Antibody substitutions against archaeal ribosomal protein eL20

The chemical problem at this site on eL20, an archaeal large ribosomal subunit protein, is its mixed surface. Acidic, basic and hydrophobic side chains lie across helices, strands and loops, and an antibody Fv must meet them without burying unpaired charges. All structures and binding changes here are a computer model's predictions, not measurements.

Target: MSEIKIFRIIGNYMKNHKKYLFRKEVRALKEENALEKVLSQITSIGIFRRQISIQEIKEITLDEAQNYLIKELSE

Starting Fv: VH: QVQLQQPGAELVMPGASVKLSCKASGYRFTIFYMHWVKQRPGEGLEWIGEIFPILDETNDNQKFKGKATLTVDKSSSTAYMQLSSLTSEDSAVYYCARNLDPYSPQAGMGYWGQGTSVTVSS VL: DIQMTQSPSSLSASLGGKVTITCKASQDISDVLAWYQHKPGKGPRLLIHYASTLLPGIPSRFSGSGSGRDYSFSISNLEPVDIATYYCLQAYRRDTFGAGTKLELK

Predicted starting complex, target first:
Amino acid sequence: MSEIKIFRIIGNYMKNHKKYLFRKEVRALKEENALEKVLSQITSIGIFRRQISIQEIKEITLDEAQNYLIKELSE
Amino acid sequence: QVQLQQPGAELVMPGASVKLSCKASGYRFTIFYMHWVKQRPGEGLEWIGEIFPILDETNDNQKFKGKATLTVDKSSSTAYMQLSSLTSEDSAVYYCARNLDPYSPQAGMGYWGQGTSVTVSS
Amino acid sequence: DIQMTQSPSSLSASLGGKVTITCKASQDISDVLAWYQHKPGKGPRLLIHYASTLLPGIPSRFSGSGSGRDYSFSISNLEPVDIATYYCLQAYRRDTFGAGTKLELK
Repeated sequence: MSEIKIFRIIGNYMKNHKKYLFRKEVRALKEENALEKVLSQITSIGIFRRQISIQEIKEITLDEAQNYLIKELSE
Repeated sequence: QVQLQQPGAELVMPGASVKLSCKASGYRFTIFYMHWVKQRPGEGLEWIGEIFPILDETNDNQKFKGKATLTVDKSSSTAYMQLSSLTSEDSAVYYCARNLDPYSPQAGMGYWGQGTSVTVSS
Repeated sequence: DIQMTQSPSSLSASLGGKVTITCKASQDISDVLAWYQHKPGKGPRLLIHYASTLLPGIPSRFSGSGSGRDYSFSISNLEPVDIATYYCLQAYRRDTFGAGTKLELK
């Protein structure tokens, strides 16, 4: 039985010649699911897929999670 | 050590299809874009498309829509390009190339195969 | 589709000299432009990306500059090993190669 994991994805995108850093924490079964969730969130605000740069994808523990909703939902 | 292995040559008949392979080794295959590039004799380089294996997601040059289909086999770390309905215009060298950085295609094609020479006989 | 107009199509220059190749994009590509060297019998080689950043191991006699739609590539102190065809490539949206510049030595 696969368990839901927590992934932290760190990256940036360009908008109006400015670089915006992002750090997202999402629940997902696999890295590919987490990546798809985060990319979809960013493209939904009008950022083109090719403008998104991923610096890190890491499975994290509940104690490492900084997003309040992720911690509460994962308990 | 990053390596991209391509067969050296393919001889094919007009109207047929061919599936070109690009066997990757020395890195985590799924997180790097793989590109395909065409060069006809005496002509310049032409980008065909790219595939991101972890999401099985492609972006293709519209000129090659219906001509080239990009796929991967993650278990064997192999990228494929199928060329359909072959004509003499498809006689060319075809390179696979791995993007330099993981997860993003903008850093450029940093690692190249030696190319497969496709000849469409008459 | 973003089109890249590369000029000139061919060059002839002397050893020790300098050459400059240009590429013009059909729209702003935000410096997401690369330069490749392609020699007969070998796969292409990435020299410069993001308009001006040399890859590790590429000699400093290669350089790139430009912004917006207009980009330049230069080779100084030309050596026989620089005989090749050079291509620009925009990677801002899908990839597009320029038509190439064939460099020959006099």

Numbering is sequential along each chain. Antibody residues are marked heavy or light, and unmarked residues are the target's. Each trial is made on and compared with the template, the best design so far.

Trial 1 makes two substitutions, L to V at heavy position 55 and Y to W at light position 92. The leucine, in CDR-H2, packs against E32 and L35, while the CDR-L3 tyrosine grazes R50 and Q51. The predicted effect is negative. Tryptophan gains packing with M14 and Q51, but the shorter valine only brushes the helix, which may cost more.

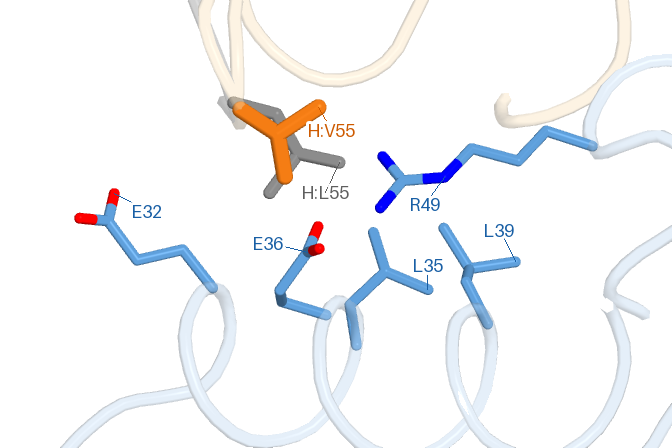
L to V at heavy position 55 near E32, L35 and E36, with the old side chain gray, the new one orange and target residues blue. Each close-up shows one of several predicted models, with close polar atoms joined by dashes; some don't hold up in repeat predictions, and the text doesn't count them.

Trial 2 combines P to E at heavy position 105, in CDR-H3, with R to W at light position 94. The proline rests on R50, which the light-chain arginine hardly reaches. The pair is predicted to diminish binding sharply. No reliable pose emerges, so contacts cannot explain the loss.

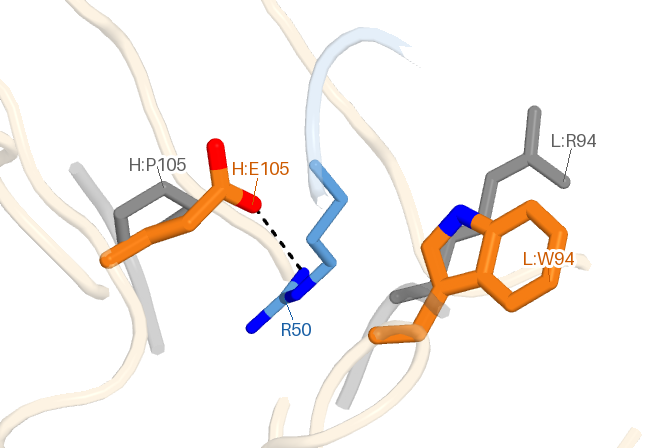
P to E at heavy position 105 and R to W at light position 94, with R50.

Trial 3 changes L to K at heavy position 55 and D to N at light position 95, residues that respectively pack on E32 and L35 and form a salt bridge with R50. The predicted effect is strongly negative. The model cannot place the complex confidently, and either charge change could be responsible.

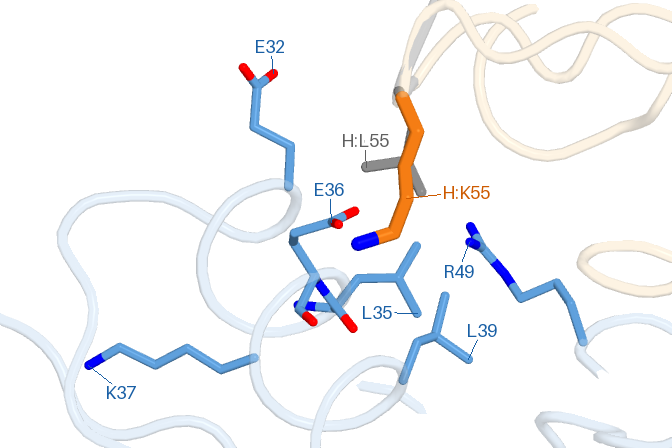
L to K at heavy position 55, laid onto the template's pose, near E32, L35 and E36.

Trial 4 tests F to Y at heavy position 52, where the ring lies against L35. This is predicted to diminish binding. The pose is uncertain, though an added hydroxyl may suit that hydrophobic contact poorly.

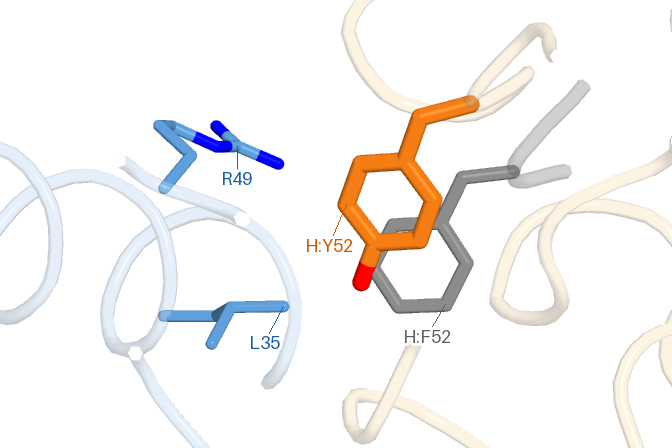
F to Y at heavy position 52, with L35 and R49.

Trial 5 pairs I to V at heavy position 54 with R to K at light position 93. The isoleucine contacts E31 and E32, and the arginine lies on F48. The predicted effect is negative. Lysine trades F48 for a backbone hydrogen bond to R50, valine keeps only E32, and heavy L55 slips off E32. Thinner packing is a plausible cause.

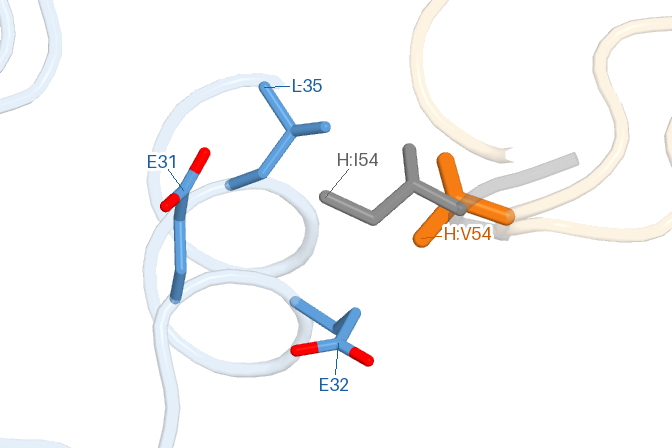
I to V at heavy position 54, with E31, E32 and L35.

Trial 6 introduces S to G at light position 30 and Y to V at light position 92. The serine skims H17, and the tyrosine skims R50 and Q51. Predicted binding is about unchanged. Both replacements stay peripheral, and although heavy S104 gains contacts with S53 and I54, no net benefit shows.

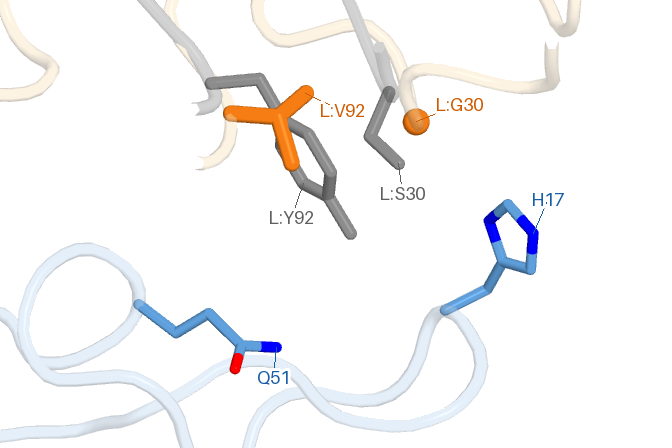
Y to V at light position 92 and S to G at light position 30, with H17 and Q51.

Trial 7 makes P to A at heavy position 105 and A to G at light position 91. The proline packs on R50, and the alanine's backbone hydrogen-bonds to it. The predicted effect is positive, and the pair enters the template. Both contacts persist, and heavy A105 adds a backbone hydrogen bond to R50. Alanine has the amide hydrogen that proline lacks, which may help, but neither substitution is tested alone.

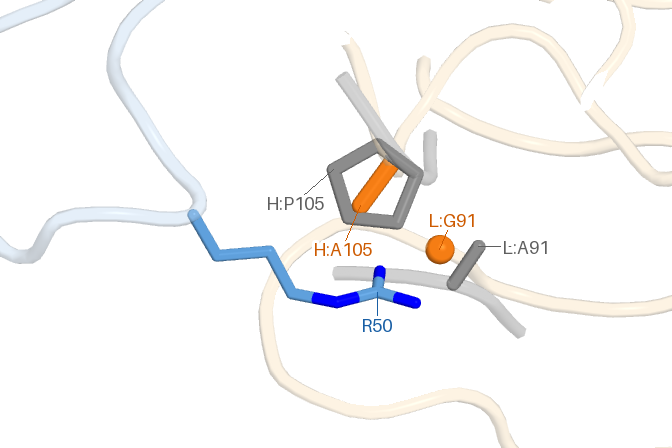
P to A at heavy position 105 and A to G at light position 91, around R50.

Trial 8 tries Y to L at heavy position 103 and D to E at light position 95. The tyrosine hydrogen-bonds to E31 and packs on L35, I54 and I57, while the aspartate pairs with R50. Together they are predicted to diminish binding. Glutamate preserves the salt bridge. Leucine gains a backbone bond with I54 but gives up E31 and L35, perhaps a poor exchange.

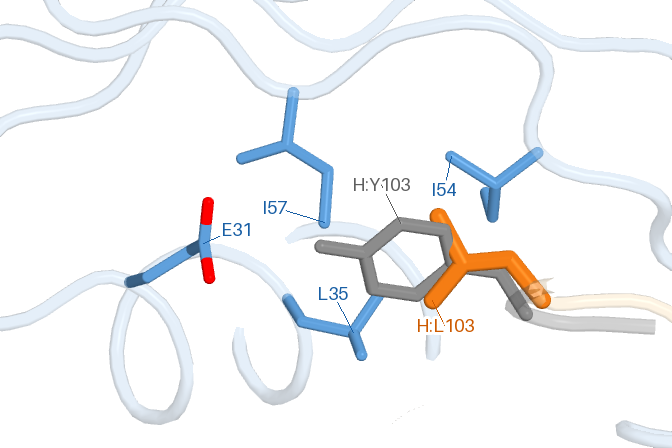
Y to L at heavy position 103, with E31, L35, I54 and I57.

Trial 9 is G to Q at light position 91, whose backbone bonds to R50. The predicted effect is negative. That bond survives and neighbors gain contacts, so the contacts leave the loss unexplained. The position may simply have little room.

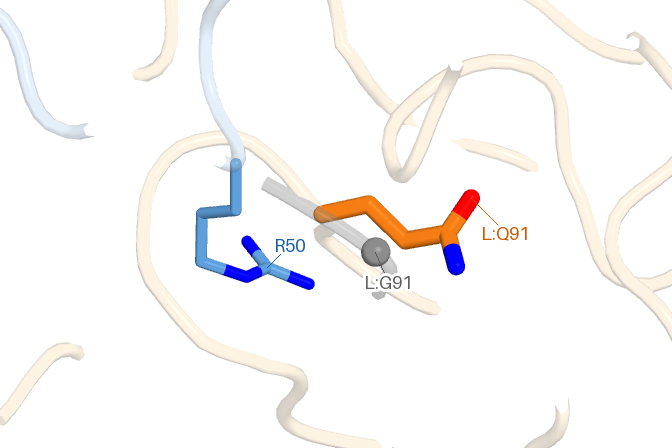
G to Q at light position 91, beside R50.

Trial 10 makes Y to N at heavy position 103, removing the side chain that touches E31, L35, I54 and I57. This is predicted to boost binding greatly, and the template takes it on. Asparagine hydrogen-bonds to S53 and the I54 backbone. Heavy R28 and heavy Y33 reach the backbones of I57 and R49 respectively, while heavy I54 leaves E31 and E32. The antibody appears to reseat, with CDR-H3 better matched to the strand's polar groups.

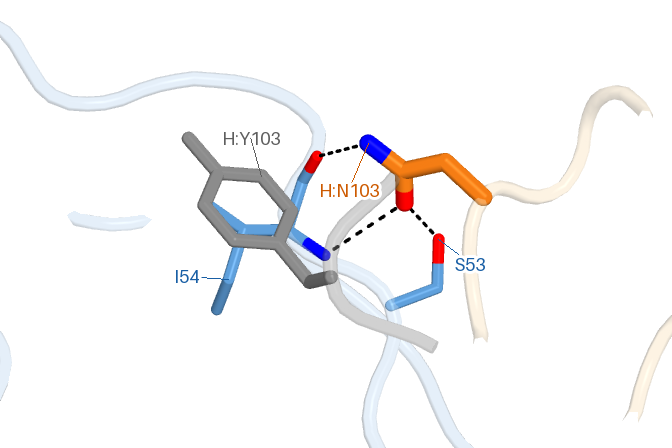
Y to N at heavy position 103, with S53 and I54 and the old binder laid onto the new pose.

Trial 11 combines Q to L at heavy position 106 with R to E at light position 93. Both old residues make backbone bonds to R50, with glutamine also packing on R50 and Q51, and arginine on F48. The predicted effect is strongly negative. Leucine retains only Q51, glutamate scarcely meets R50, and heavy Y33 loses its bond to R49. The network around R50 seems to loosen despite the added complementary charge.

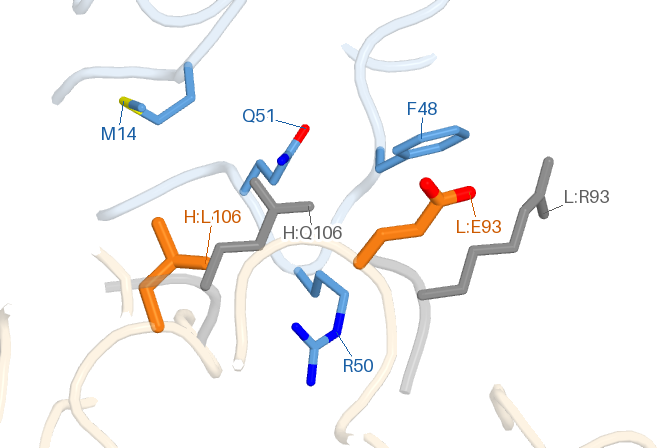
Q to L at heavy position 106 and R to E at light position 93, with F48, R50 and Q51.

Trial 12 changes P to N at heavy position 102 and A to G at heavy position 107. The proline grazes N12 and S53, and the alanine has no lasting contact. The pair is predicted to boost binding and is carried forward. Asparagine bonds to N12 and K19 through its backbone and also engages Q55, while heavy S104 bonds to the R50 and Q51 backbones. Glycine makes no steady contact, but either substitution could help the loop settle.

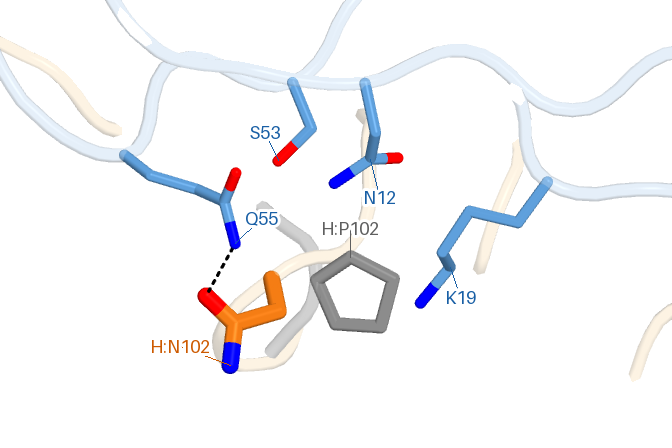
P to N at heavy position 102, with N12, K19, S53 and Q55.

Trial 13 tests N to R at heavy position 103, now held by a backbone bond to S53. The predicted effect is neutral, so asparagine stays. Arginine keeps that bond, though its charge approaches K19 and heavy N102 loses its bond there. Small size is apparently not required.

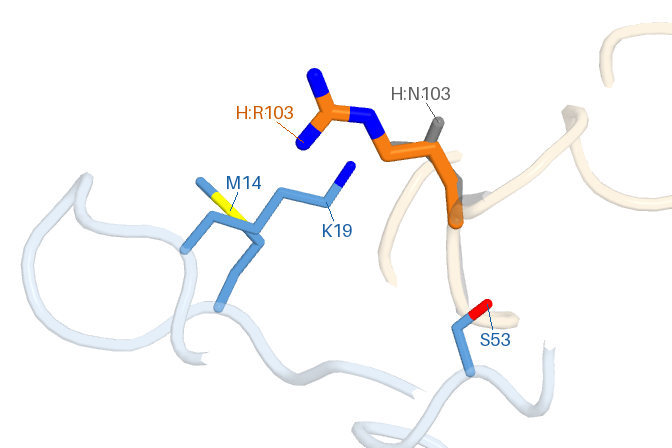
N to R at heavy position 103, with M14, K19 and S53.

Trial 14 pairs N to F at heavy position 102, which contacts N12, K19 and Q55, with D to S at light position 95, a salt-bridge partner of R50. Predicted binding holds about level, and the template stands. Phenylalanine retains the backbone bonds and Q55 packing, while serine hydrogen-bonds to R50. Neither original side chain seems indispensable.

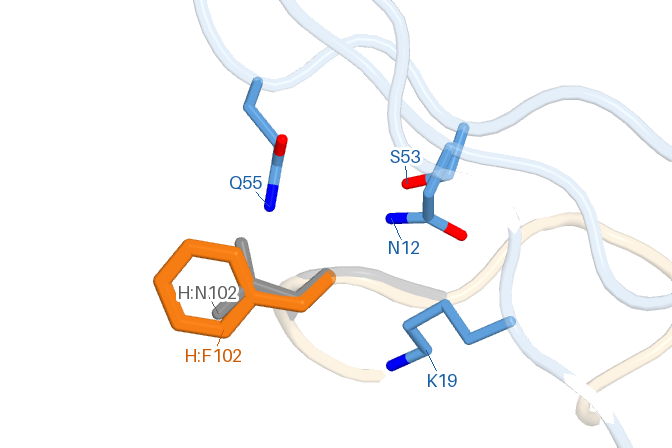
N to F at heavy position 102, with N12, K19 and Q55.

Trial 15 makes R to K at light position 93 alone, where arginine packs on F48 and its backbone bonds to R50. The predicted effect is negligible, and arginine remains. Lysine reproduces both contacts, probably because it offers a similar aliphatic stretch.

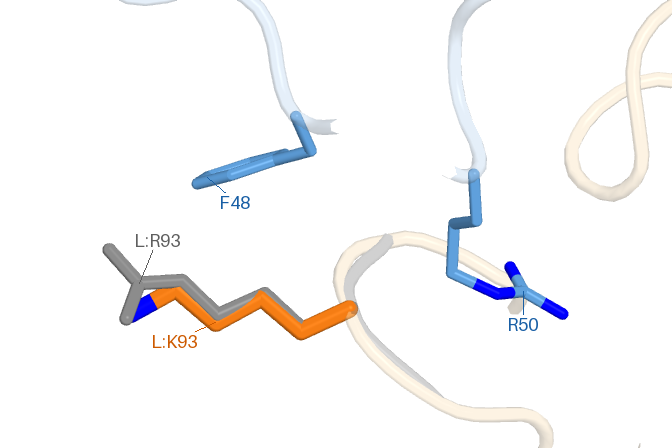
R to K at light position 93, with F48 and R50.

Trial 16 introduces Y to V at heavy position 33 and N to R at heavy position 102. The CDR-H1 tyrosine bonds to the R49 backbone and packs on R50, and the asparagine engages N12, K19 and Q55. These are predicted to diminish binding severely. Valine loses touch with the target, arginine shifts to I54 and Q55, and heavy R28 and heavy I31 lose their strand contacts. Either substitution could be unseating the antibody.

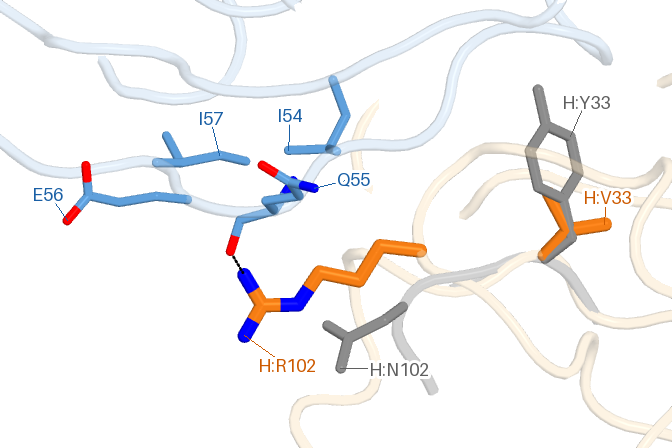
N to R at heavy position 102 and Y to V at heavy position 33, with I54, Q55 and I57 and the old binder laid onto the new pose.

Trial 17 combines L to G at heavy position 55, which covers E32, L35 and E36, with D to N at light position 31, which bonds to and packs on H17. The predicted effect is negative. Asparagine maintains the H17 contacts, but glycine barely reaches E32, and the framework salt bridge from heavy K74 to E32 disappears. Lost helix coverage is the likelier cause.

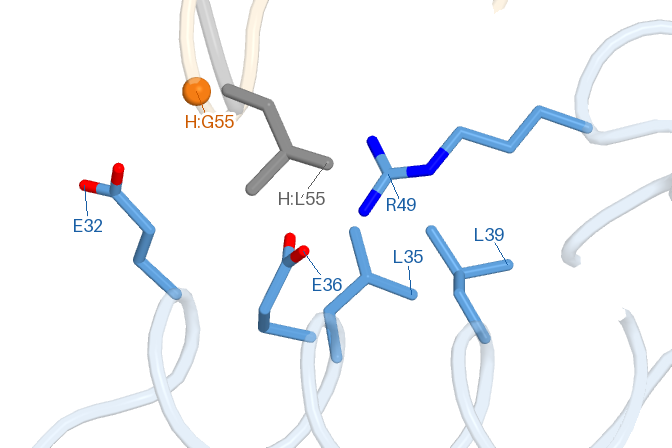
L to G at heavy position 55, with E32, L35 and E36.

The best design overall comes from trial 12 and is predicted to bind far better than the start, with a confidently modelled interface. It carries heavy N102, N103, A105 and G107, and light G91.

Final Fv: VH: QVQLQQPGAELVMPGASVKLSCKASGYRFTIFYMHWVKQRPGEGLEWIGEIFPILDETNDNQKFKGKATLTVDKSSSTAYMQLSSLTSEDSAVYYCARNLDNNSAQGGMGYWGQGTSVTVSS VL: DIQMTQSPSSLSASLGGKVTITCKASQDISDVLAWYQHKPGKGPRLLIHYASTLLPGIPSRFSGSGSGRDYSFSISNLEPVDIATYYCLQGYRRDTFGAGTKLELK

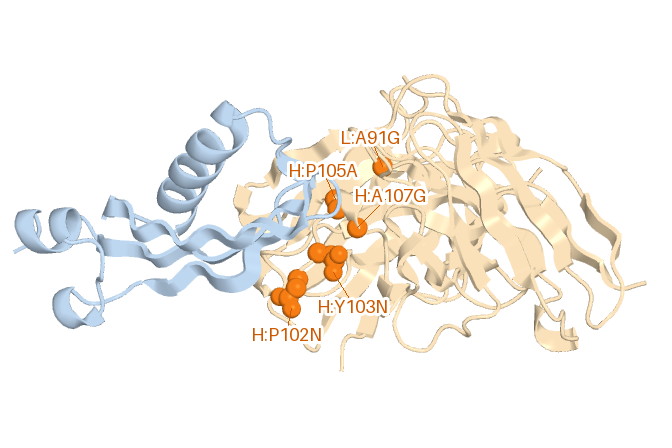
The final complex, with the target pale blue, the binder pale orange and side chains that differ from the start as orange spheres.

The predictions favor a binder that surrounds R50 and lays CDR-H3 along the neighboring strands. Heavy Y33, A105 and Q106 pack on R50, light positions 91 and 93 add backbone bonds, and heavy E50 and light D95 supply countercharge, although serine appears tolerable at light position 95. Heavy positions 102 to 106 contribute largely through hydrogen bonds, many involving backbone. Asparagine or arginine is preferred over tyrosine at heavy position 103, and the best design has no proline at heavy positions 102 and 105.

Around L35, the predictions favor hydrophobic heavy F52, I54 and L55, flanked by salt bridges from heavy R28 to E31, heavy K74 to E32 and heavy E57 to R49. Light position 93 suits a long basic side chain over F48. Tyrosine at heavy position 52 and glutamine at light position 91 are best avoided. Shrinking heavy positions 33, 54 or 55, or adding acids at heavy position 105 or light position 93, also looks unfavorable, though that evidence comes only from paired substitutions.